Fitting a minibinder to a helical face of CorA

How do you grip a protein surface that is greasy in some places and charged in others? Aromatic and aliphatic side chains need to be shielded from water, but burying a nearby acid or backbone carbonyl is costly unless the binder supplies a polar partner. That is the problem posed by this mostly helical site on CorA, a magnesium and cobalt transport protein from Bacteroidota.

Target sequence, possibly a single domain of the protein: MKRPEIHKNSKVKAMNKGKLDWIIDQYLLEKIDESTFCNEYHNLFVNEMDVSTFTDIEYVIFSNLSDISQRFTEYKEDFKLWKGFVTAEELKQKVVETKARLKEQK

Starting binder, 77 residues: MRSEERVVRRVKKLFKFSKYALFIINRDLEKAAEWIEELMELASKIYPELPEEIKEVIDELIERIIKKYEEVRERRQ

Co-folded model of the target and the binder:
């Protein structure tokens, strides 16, 4: 069977967005570290998500966090190389902001 | 961190940036253009540490990304 039913397909997509909310919460609850969060967020957003189902506002919110998570480095020497890297503190600030913006959309 | 480990880690970052660029191209062309410029800037900073074989791989990848960007941009015009 290569196509799910419409209702099943919609449920899978809703669960995928829920995975982004879930991984954000895992990070904020300190259940995973920054490197794990950034790797998993990238995988969920880039590889697993069907972002065509996002509202424009949802896409912007999750995409902005994705941009920051790509720039994260845990290595201080990387900042000497390129000013576009971000710290764990900057990452956490953006995740908190993202959570707040997502709540405003509900 | 040893020099060899640092180089491998930074090359992995370039590949991750490249995958992200390809993802963005199909969804947000303005952001894609900005990200490609940043990708090229980061690559130029890393290049001095890289073996020639790796530089060639990265050059080909960036060239493919730029060509894909141009194709999508022209299709949407």
């Amino acid at each position: 069977m290569k196509r799910p039913e419409i209702h099943k397909n919609s449920k899978v997509k809703a669960m995928n967005k829920g995975k982004l909310d879930w991984i954000i919460d895992q990070y904020l609850l300190e259940k995973i570290d920054e490197s794990t969060f950034c790797n998993e967020y990238h995988n969920l957003f880039v590889n697993e998500m069907d972002v065509s189902t996002f509202t424009d506002i949802e896409y912007v919110i999750f995409s902005n966090l994705s941009d920051i998570s790509q720039r994260f480095t845990e290595y201080k020497e990387d900042f000497k190389l390129w000013k576009g890297f971000v710290t764990a503190e900057e990452l956490k600030q953006k995740v908190v902001e993202t959570k707040a913006r997502l709540k405003e959309q509900k | 961190m040893r020099s060899e480990e640092r180089v491998v880690r930074r090359v992995k970052k370039l590949f991750k940036f490249s995958k992200y660029a390809l993802f963005i191209i199909n969804r947000d062309l303005e952001k894609a253009a900005e990200w490609i410029e940043e990708l090229m800037e980061l690559a130029s900073k890393i290049y001095p540490e890289l073996p020639e074989e790796i530089k060639e791989v990265i050059d080909e990848l960036i060239e493919r990304i730029i060509k894909k960007y141009e194709e999508v941009r022209e299709r949407r015009q």

Two binder helices lie across the site. The first runs from the target's acidic E77 and D78, past Q70, to a hydrophobic patch around F45, V46 and V51. The second meets the target's D67, R71, L81 and W82.

All structures and outcomes here come from computation, and none has been measured. Each design adds mutations to the working design, the best so far, and is ranked against it. Mutations are always in the binder.

1. K13→T with K16→Y ranks far lower. The binder's K13 hydrogen bonds to the backbone of target Q70 and F72 and lies against F85, while threonine makes no lasting contact. Y16 keeps the old lysine's contact with target H42 but drops its hydrogen bond to N39. Losing both long hydrogen bond donors at once may be the trouble.

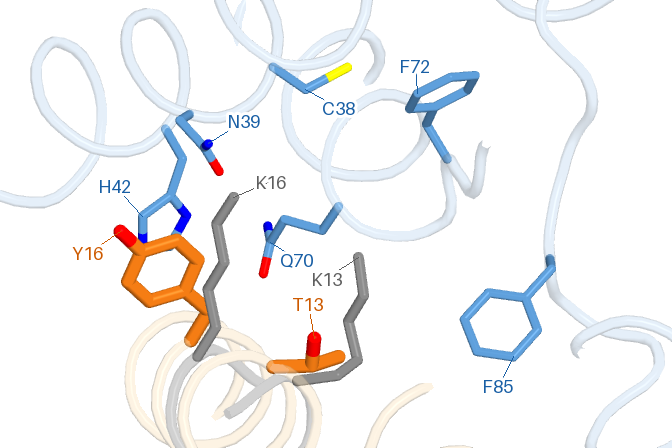
K16→Y and K13→T near target N39, H42, Q70, F72 and F85, with old side chains in gray, new ones in orange and target residues in blue. Each close-up shows one of several predicted models, with close polar atoms joined by dashes; the text goes by what most predictions agree on, which may be fewer bonds.

2. Y20→A with E41→P brings a large predicted loss. The binder can no longer be placed reliably. Its Y20 had covered target F45, V46 and Q70 and hydrogen bonded to S66 and D67, a double job that alanine cannot do. Proline removes a glutamate that touched target W82 and is likely to disrupt the second helix, so either mutation could be responsible.

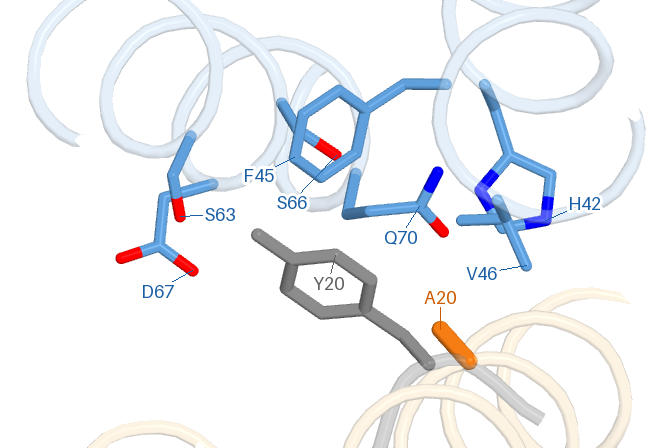
Y20→A among target F45, V46, S66, D67 and Q70.

3. R10→Y with K45→F ranks far lower. The binder's R10 trades its salt bridge with target D78 for a tyrosine hydrogen bond, keeping L81 and adding F85. The phenylalanine at binder position 45 reaches target W82 as well as L81. These richer contacts do not explain the drop, though both mutations remove positive charge from an acidic neighborhood.

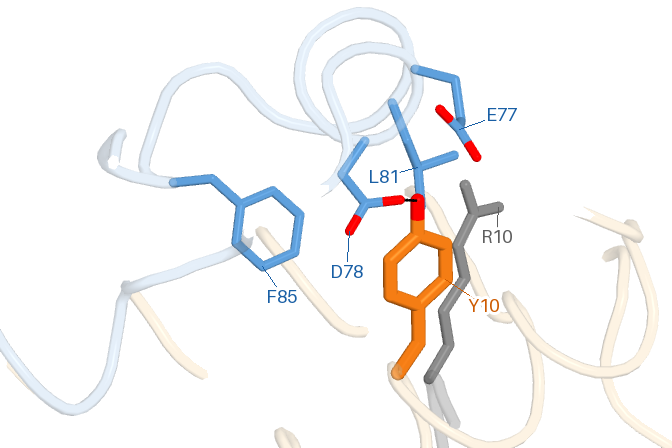
R10→Y beside target E77, D78, L81 and F85.

4. K19→S with I24→L gives a predicted gain and becomes the working design. Neither old residue had a persistent contact, and the new ones only graze the target, S19 at H42 and V46, and L24 at Y59. Nearby, the binder's F23 and D28 now meet target Y59, and its K31 gains a hydrogen bond to N64. The benefit may be indirect, with this end of the binder settling more closely.

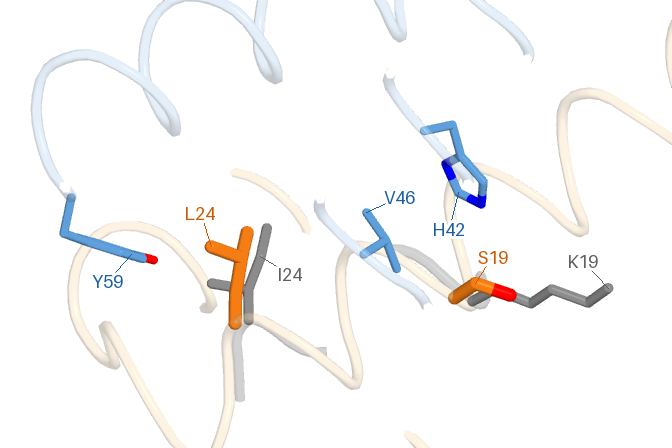
K19→S and I24→L with target H42, V46 and Y59.

5. R10→W with F23→V leaves the ranking about level. Tryptophan replaces the salt bridge to target D78 with a hydrogen bond and still covers L81, so that bridge looks dispensable. The smaller V23 keeps target V46 but gives up F45 and Y59. The working design still carries only K19→S and I24→L.

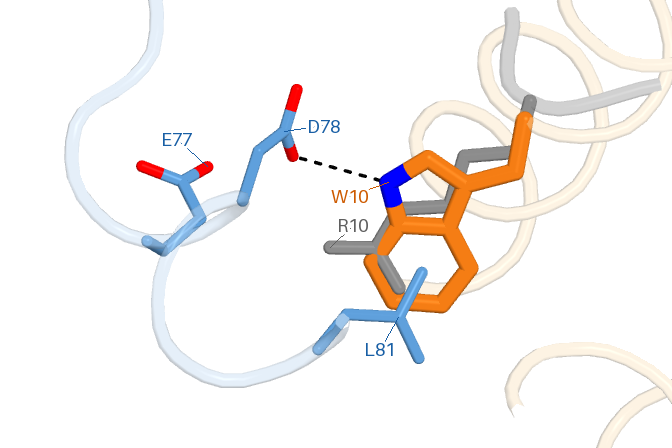
R10→W next to target E77, D78 and L81.

6. With K13→T and Y47→R, the ranking hardly moves. Binder position 47 has no regular contact before or after. T13 again loses the hydrogen bonds to the target backbone, but this time the binder's K16 leaves target N39 and bonds to the backbone of Q70. A neighboring lysine seems able to stand in, an option that design 1 lacked.

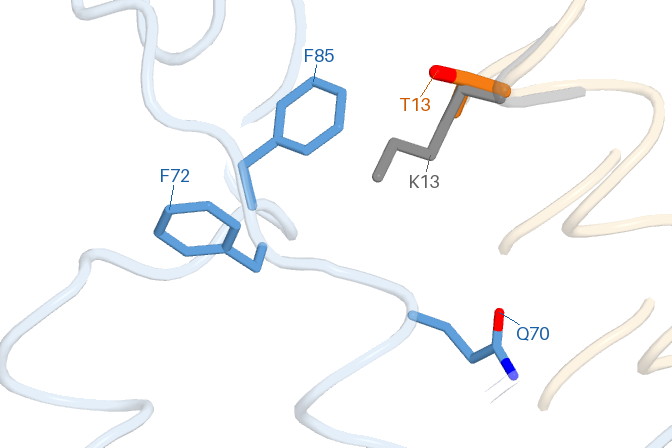
K13→T facing target Q70, F72 and F85.

7. K13→G with K45→I ranks lower. Glycine gives up all of K13's contacts and tends to destabilize helices, and no replacement bond from the binder's K16 appears. Isoleucine touches target W82 in addition to L81, but the pair still comes out behind. Position 13 is a plausible cause, although the two effects cannot be separated.

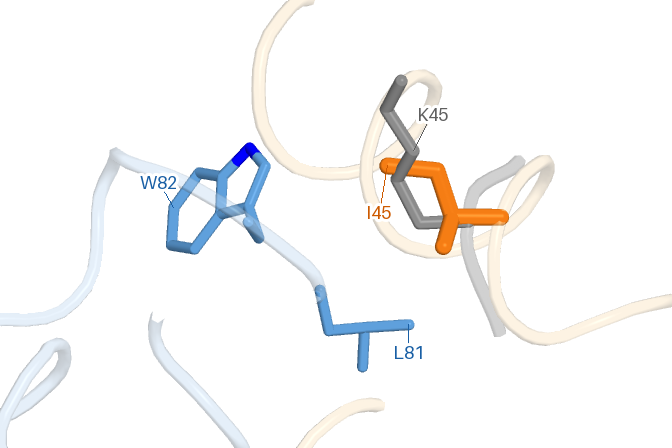
K45→I alongside target L81 and W82.

8. For R9→M with E41→R, the predicted loss is large. The binder's R9 lay against target Y75 and formed salt bridges with E77 and D78. Methionine merely brushes Y75 and has nothing to offer the acids. Arginine at binder position 41 loses the contact with target W82, so both helices give something up.

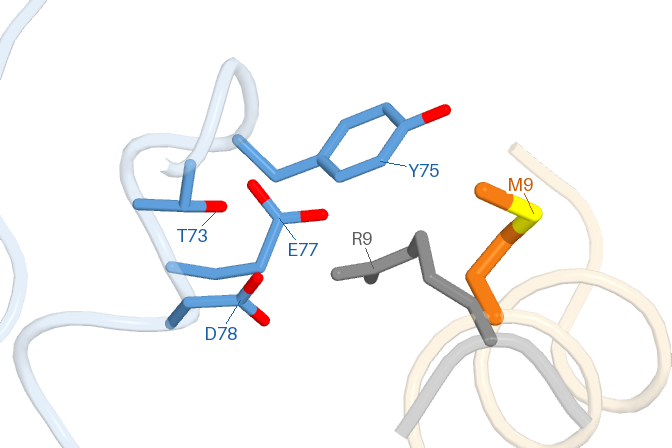
R9→M near target T73, Y75, E77 and D78.

9. R10→W with E38→D produces no clear change. W10 hydrogen bonds to target D78 and touches L81, as in design 5. Aspartate is one carbon shorter than glutamate, yet the binder's D38 retains the salt bridge to target R71 and the contact with W82. Either acid appears to reach far enough.

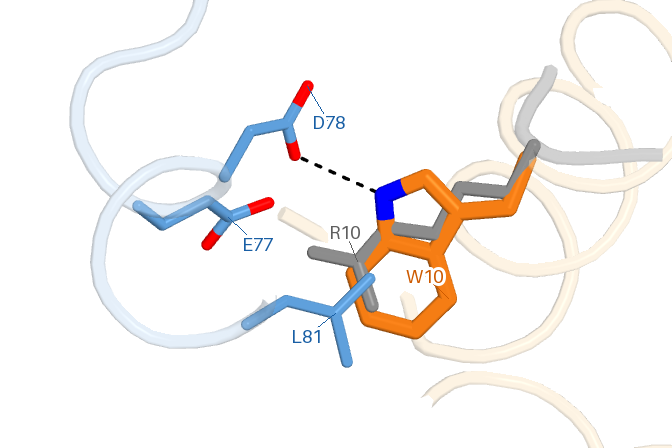
R10→W with target E77, D78 and L81.

10. K16→Y with F23→V ranks higher and is carried forward, joining K19→S and I24→L. Y16 rests against target H42, without lysine's hydrogen bond to N39. V23 exchanges target F45 and Y59 for V51 while keeping V46. The binder's R27 now bonds to the backbone of target V51 and F54 and forms a salt bridge with D56, perhaps because the smaller valine lets it approach. Both mutations have appeared in other pairings without a gain, so neither earns the credit alone.

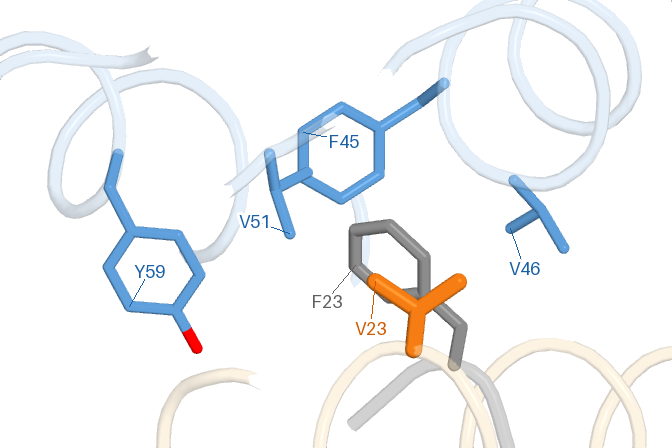
F23→V among target F45, V46, V51 and Y59.

11. K13→T with F17→M falls far lower in the ranking. T13 touches target F85 but loses the backbone hydrogen bonds, and with tyrosine at binder position 16 there is no lysine there to take over. M17 keeps target W82 but loses the contact that phenylalanine made with Q70. The binder's R9 also lets go of target E77 and D78, suggesting that the effect spreads along the helix.

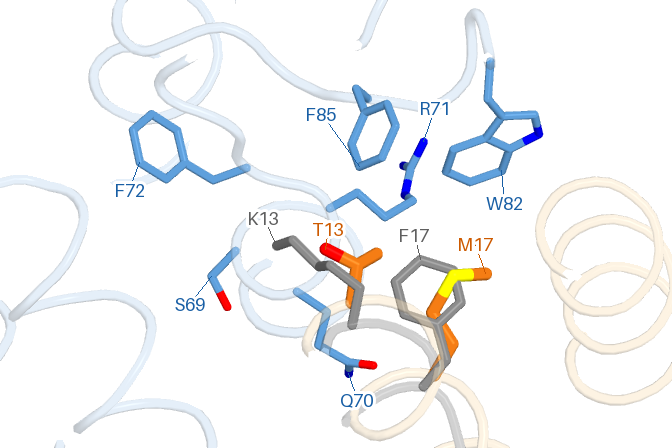
K13→T and F17→M by target Q70, F72, W82 and F85.

12. F17→Y with L24→E results in a large predicted loss. No trustworthy bound arrangement emerges, so the new contacts are unknown. The binder's F17 sat between target Q70 and W82, where an added hydroxyl might lack room or a partner. Glutamate puts a charge where leucine skimmed target Y59, which could be just as unwelcome.

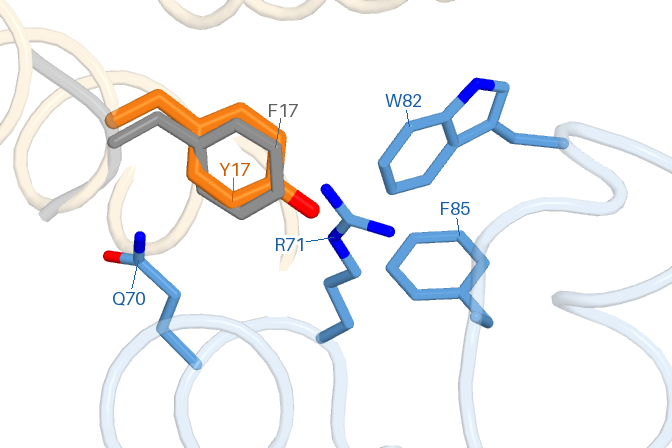
F17→Y amid target Q70, R71, W82 and F85.

13. K31→E with L42→F ranks far lower. The binder's K31 formed a salt bridge with target D67 and hydrogen bonds to S63 and N64. Glutamate keeps none of these bonds and brings a like charge toward D67, which also loses its hydrogen bond from the binder's Y20. Phenylalanine meets target W82 and F85 just as leucine did, making the charge reversal the likelier cause.

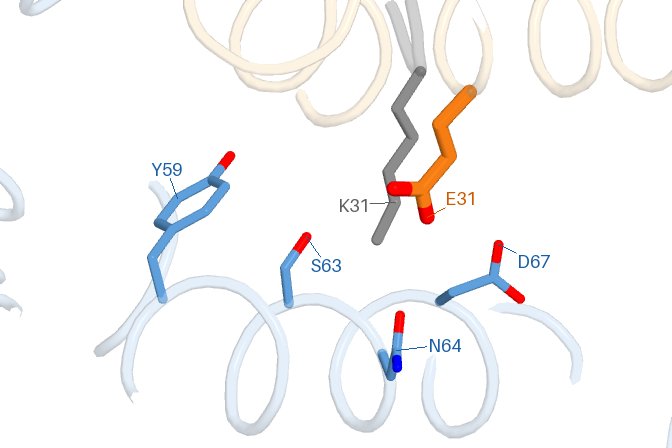
K31→E opposite target S63, N64 and D67.

14. A large predicted loss follows W35→L with E41→V. The binder's broad tryptophan ring spanned target D67, Q70 and R71, whereas leucine only grazes R71. Valine has little contact with target W82 and is a poorer helix former than glutamate. The lost ring is a likely contributor, since even polar side chains have carbon stretches that an aromatic face can cover.

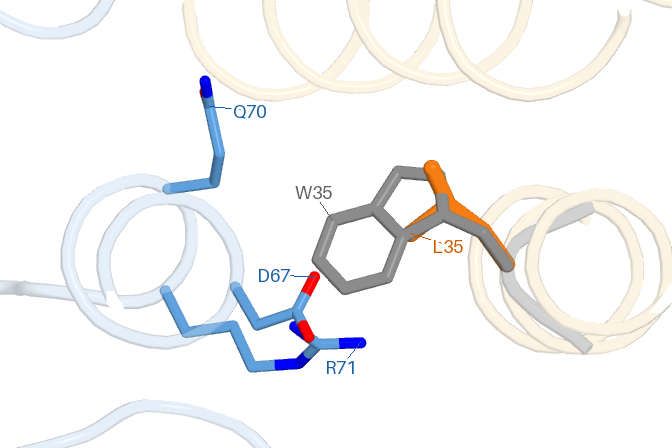
W35→L against target D67, Q70 and R71.

15. R27→N with E38→D ranks about the same, and the working design stands. D38 again holds the salt bridge to target R71. N27 stays against target V51 and Y59 but loses arginine's backbone hydrogen bonds and its salt bridge to D56. Since these go at little apparent cost, they are unlikely to be the whole explanation for design 10.

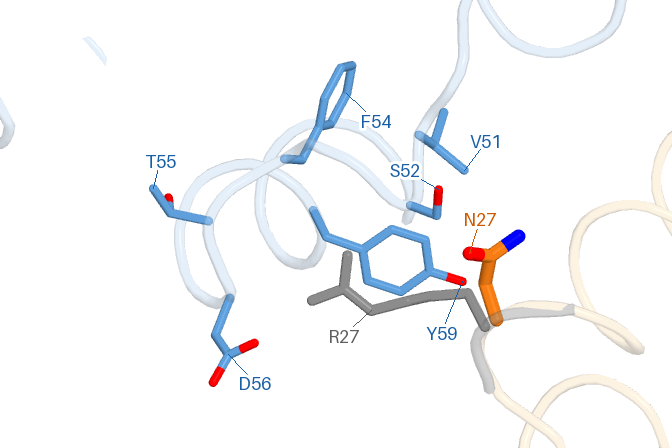
R27→N near target V51, F54, D56 and Y59.

16. K13→R with E41→A is essentially a tie. Arginine reproduces lysine's hydrogen bonds to the backbone of target Q70 and F72, along with the F85 contact, as might be expected of another long, positive donor. Alanine hardly reaches target W82. This suggests that the binder's E41 contact is minor, and that the earlier losses involving this position came from the partner mutations or the particular replacements.

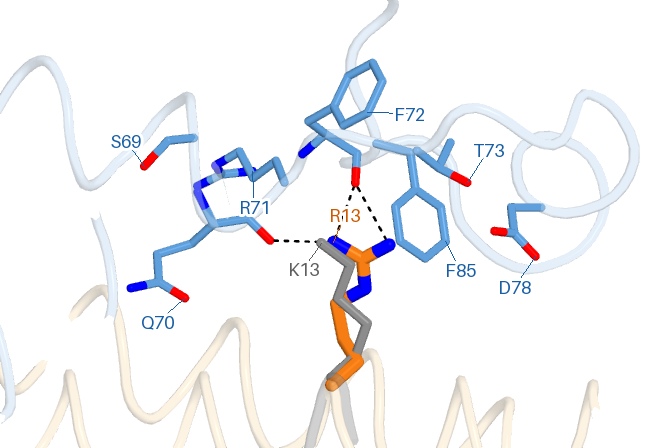
K13→R beside target Q70, F72 and F85.

17. L24→F with K31→T ranks far lower. The new ring at binder position 24 finds target F45, but threonine loses lysine's hold on S63, N64 and D67. Together with design 13, this suggests that position 31 needs reach and positive charge. The bulkier F24 may contribute too, as contacts shift for the binder's Y20, V23 and R27.

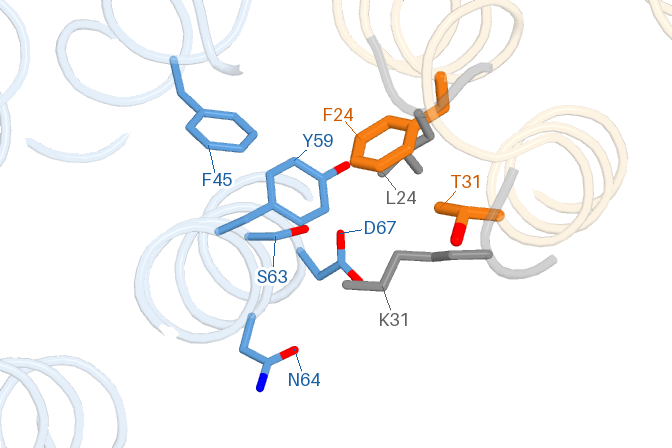
K31→T and L24→F with target F45, Y59, S63, N64 and D67.

18. R9→Y with R10→L shows neither a predicted gain nor a loss. Both arginines' salt bridges go, and L10 only brushes target L81. However, Y9 lies against target Y75 and hydrogen bonds to T73 and D78, while the binder's R6 picks up a salt bridge to D78. The acidic patch seems to accept other polar partners, which the methionine of design 8 could not provide.

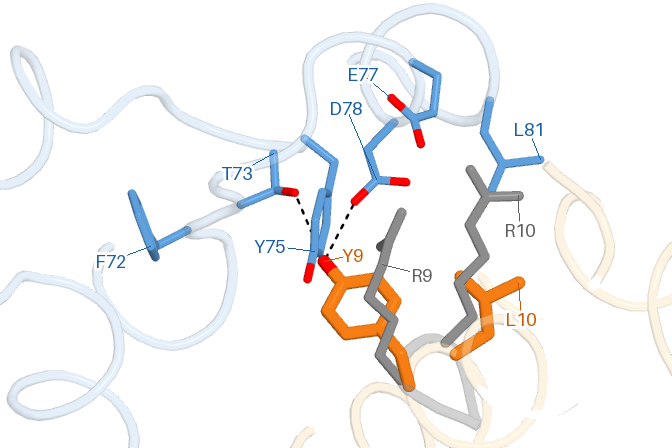
R9→Y and R10→L near target T73, Y75, E77, D78 and L81.

19. Y16→R with F17→L ranks lower. Arginine keeps target H42 and adds hydrogen bonds to N39 and the backbone of C38, while leucine touches Q70 and W82 as phenylalanine did. The contacts give no obvious reason for the loss. One possibility is that leucine fills the space less well than a flat ring.

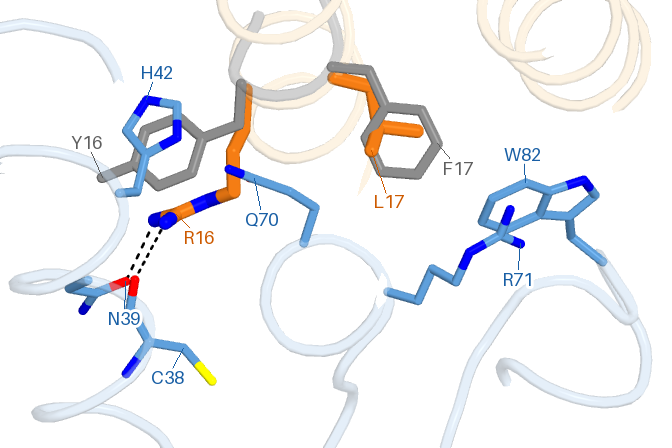
Y16→R and F17→L with target C38, N39, H42, Q70 and W82.

The best overall is design 10, which carries K16→Y, K19→S, F23→V and I24→L. It ranks far higher than the starting binder, and its interface is predicted with confidence.

Final binder: MRSEERVVRRVKKLFYFSSYALVLINRDLEKAAEWIEELMELASKIYPELPEEIKEVIDELIERIIKKYEEVRERRQ

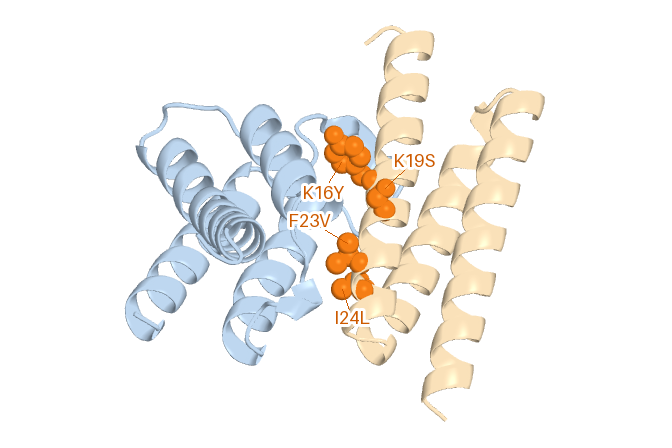
The final complex, with the target in pale blue, the binder in pale orange and the side chains that differ from the start as orange spheres.

So what does this target want? The predictions favor an aromatic center on the binder: F17 between target Q70 and W82, Y20 bridging the F45 and V46 patch and D67, and W35 over D67, Q70 and R71. Every design that replaces one of these ranks lower, though always with a second mutation present. L42 adds hydrophobic cover for target W82 and F85.

Around that center, the predictions favor well-placed polar partners. Binder position 31 suits a lysine facing target D67. Position 13 suits lysine or arginine reaching the backbone of target Q70 and F72, especially when position 16 cannot step in. Position 38 takes either acid opposite target R71, and position 9 takes arginine or tyrosine beside D78. Positions 10 and 27 appear more forgiving.

The predicted gains come from pairs of mutations along the first helix, leaving tyrosine at 16, small side chains at 19 and 23, and leucine at 24. The changes to avoid are shrinking the central rings, shortening position 31 or reversing its charge, and putting proline or glycine into the helices. Extra hydrophobic contact at binder position 45 brings no predicted benefit in the pairs tried.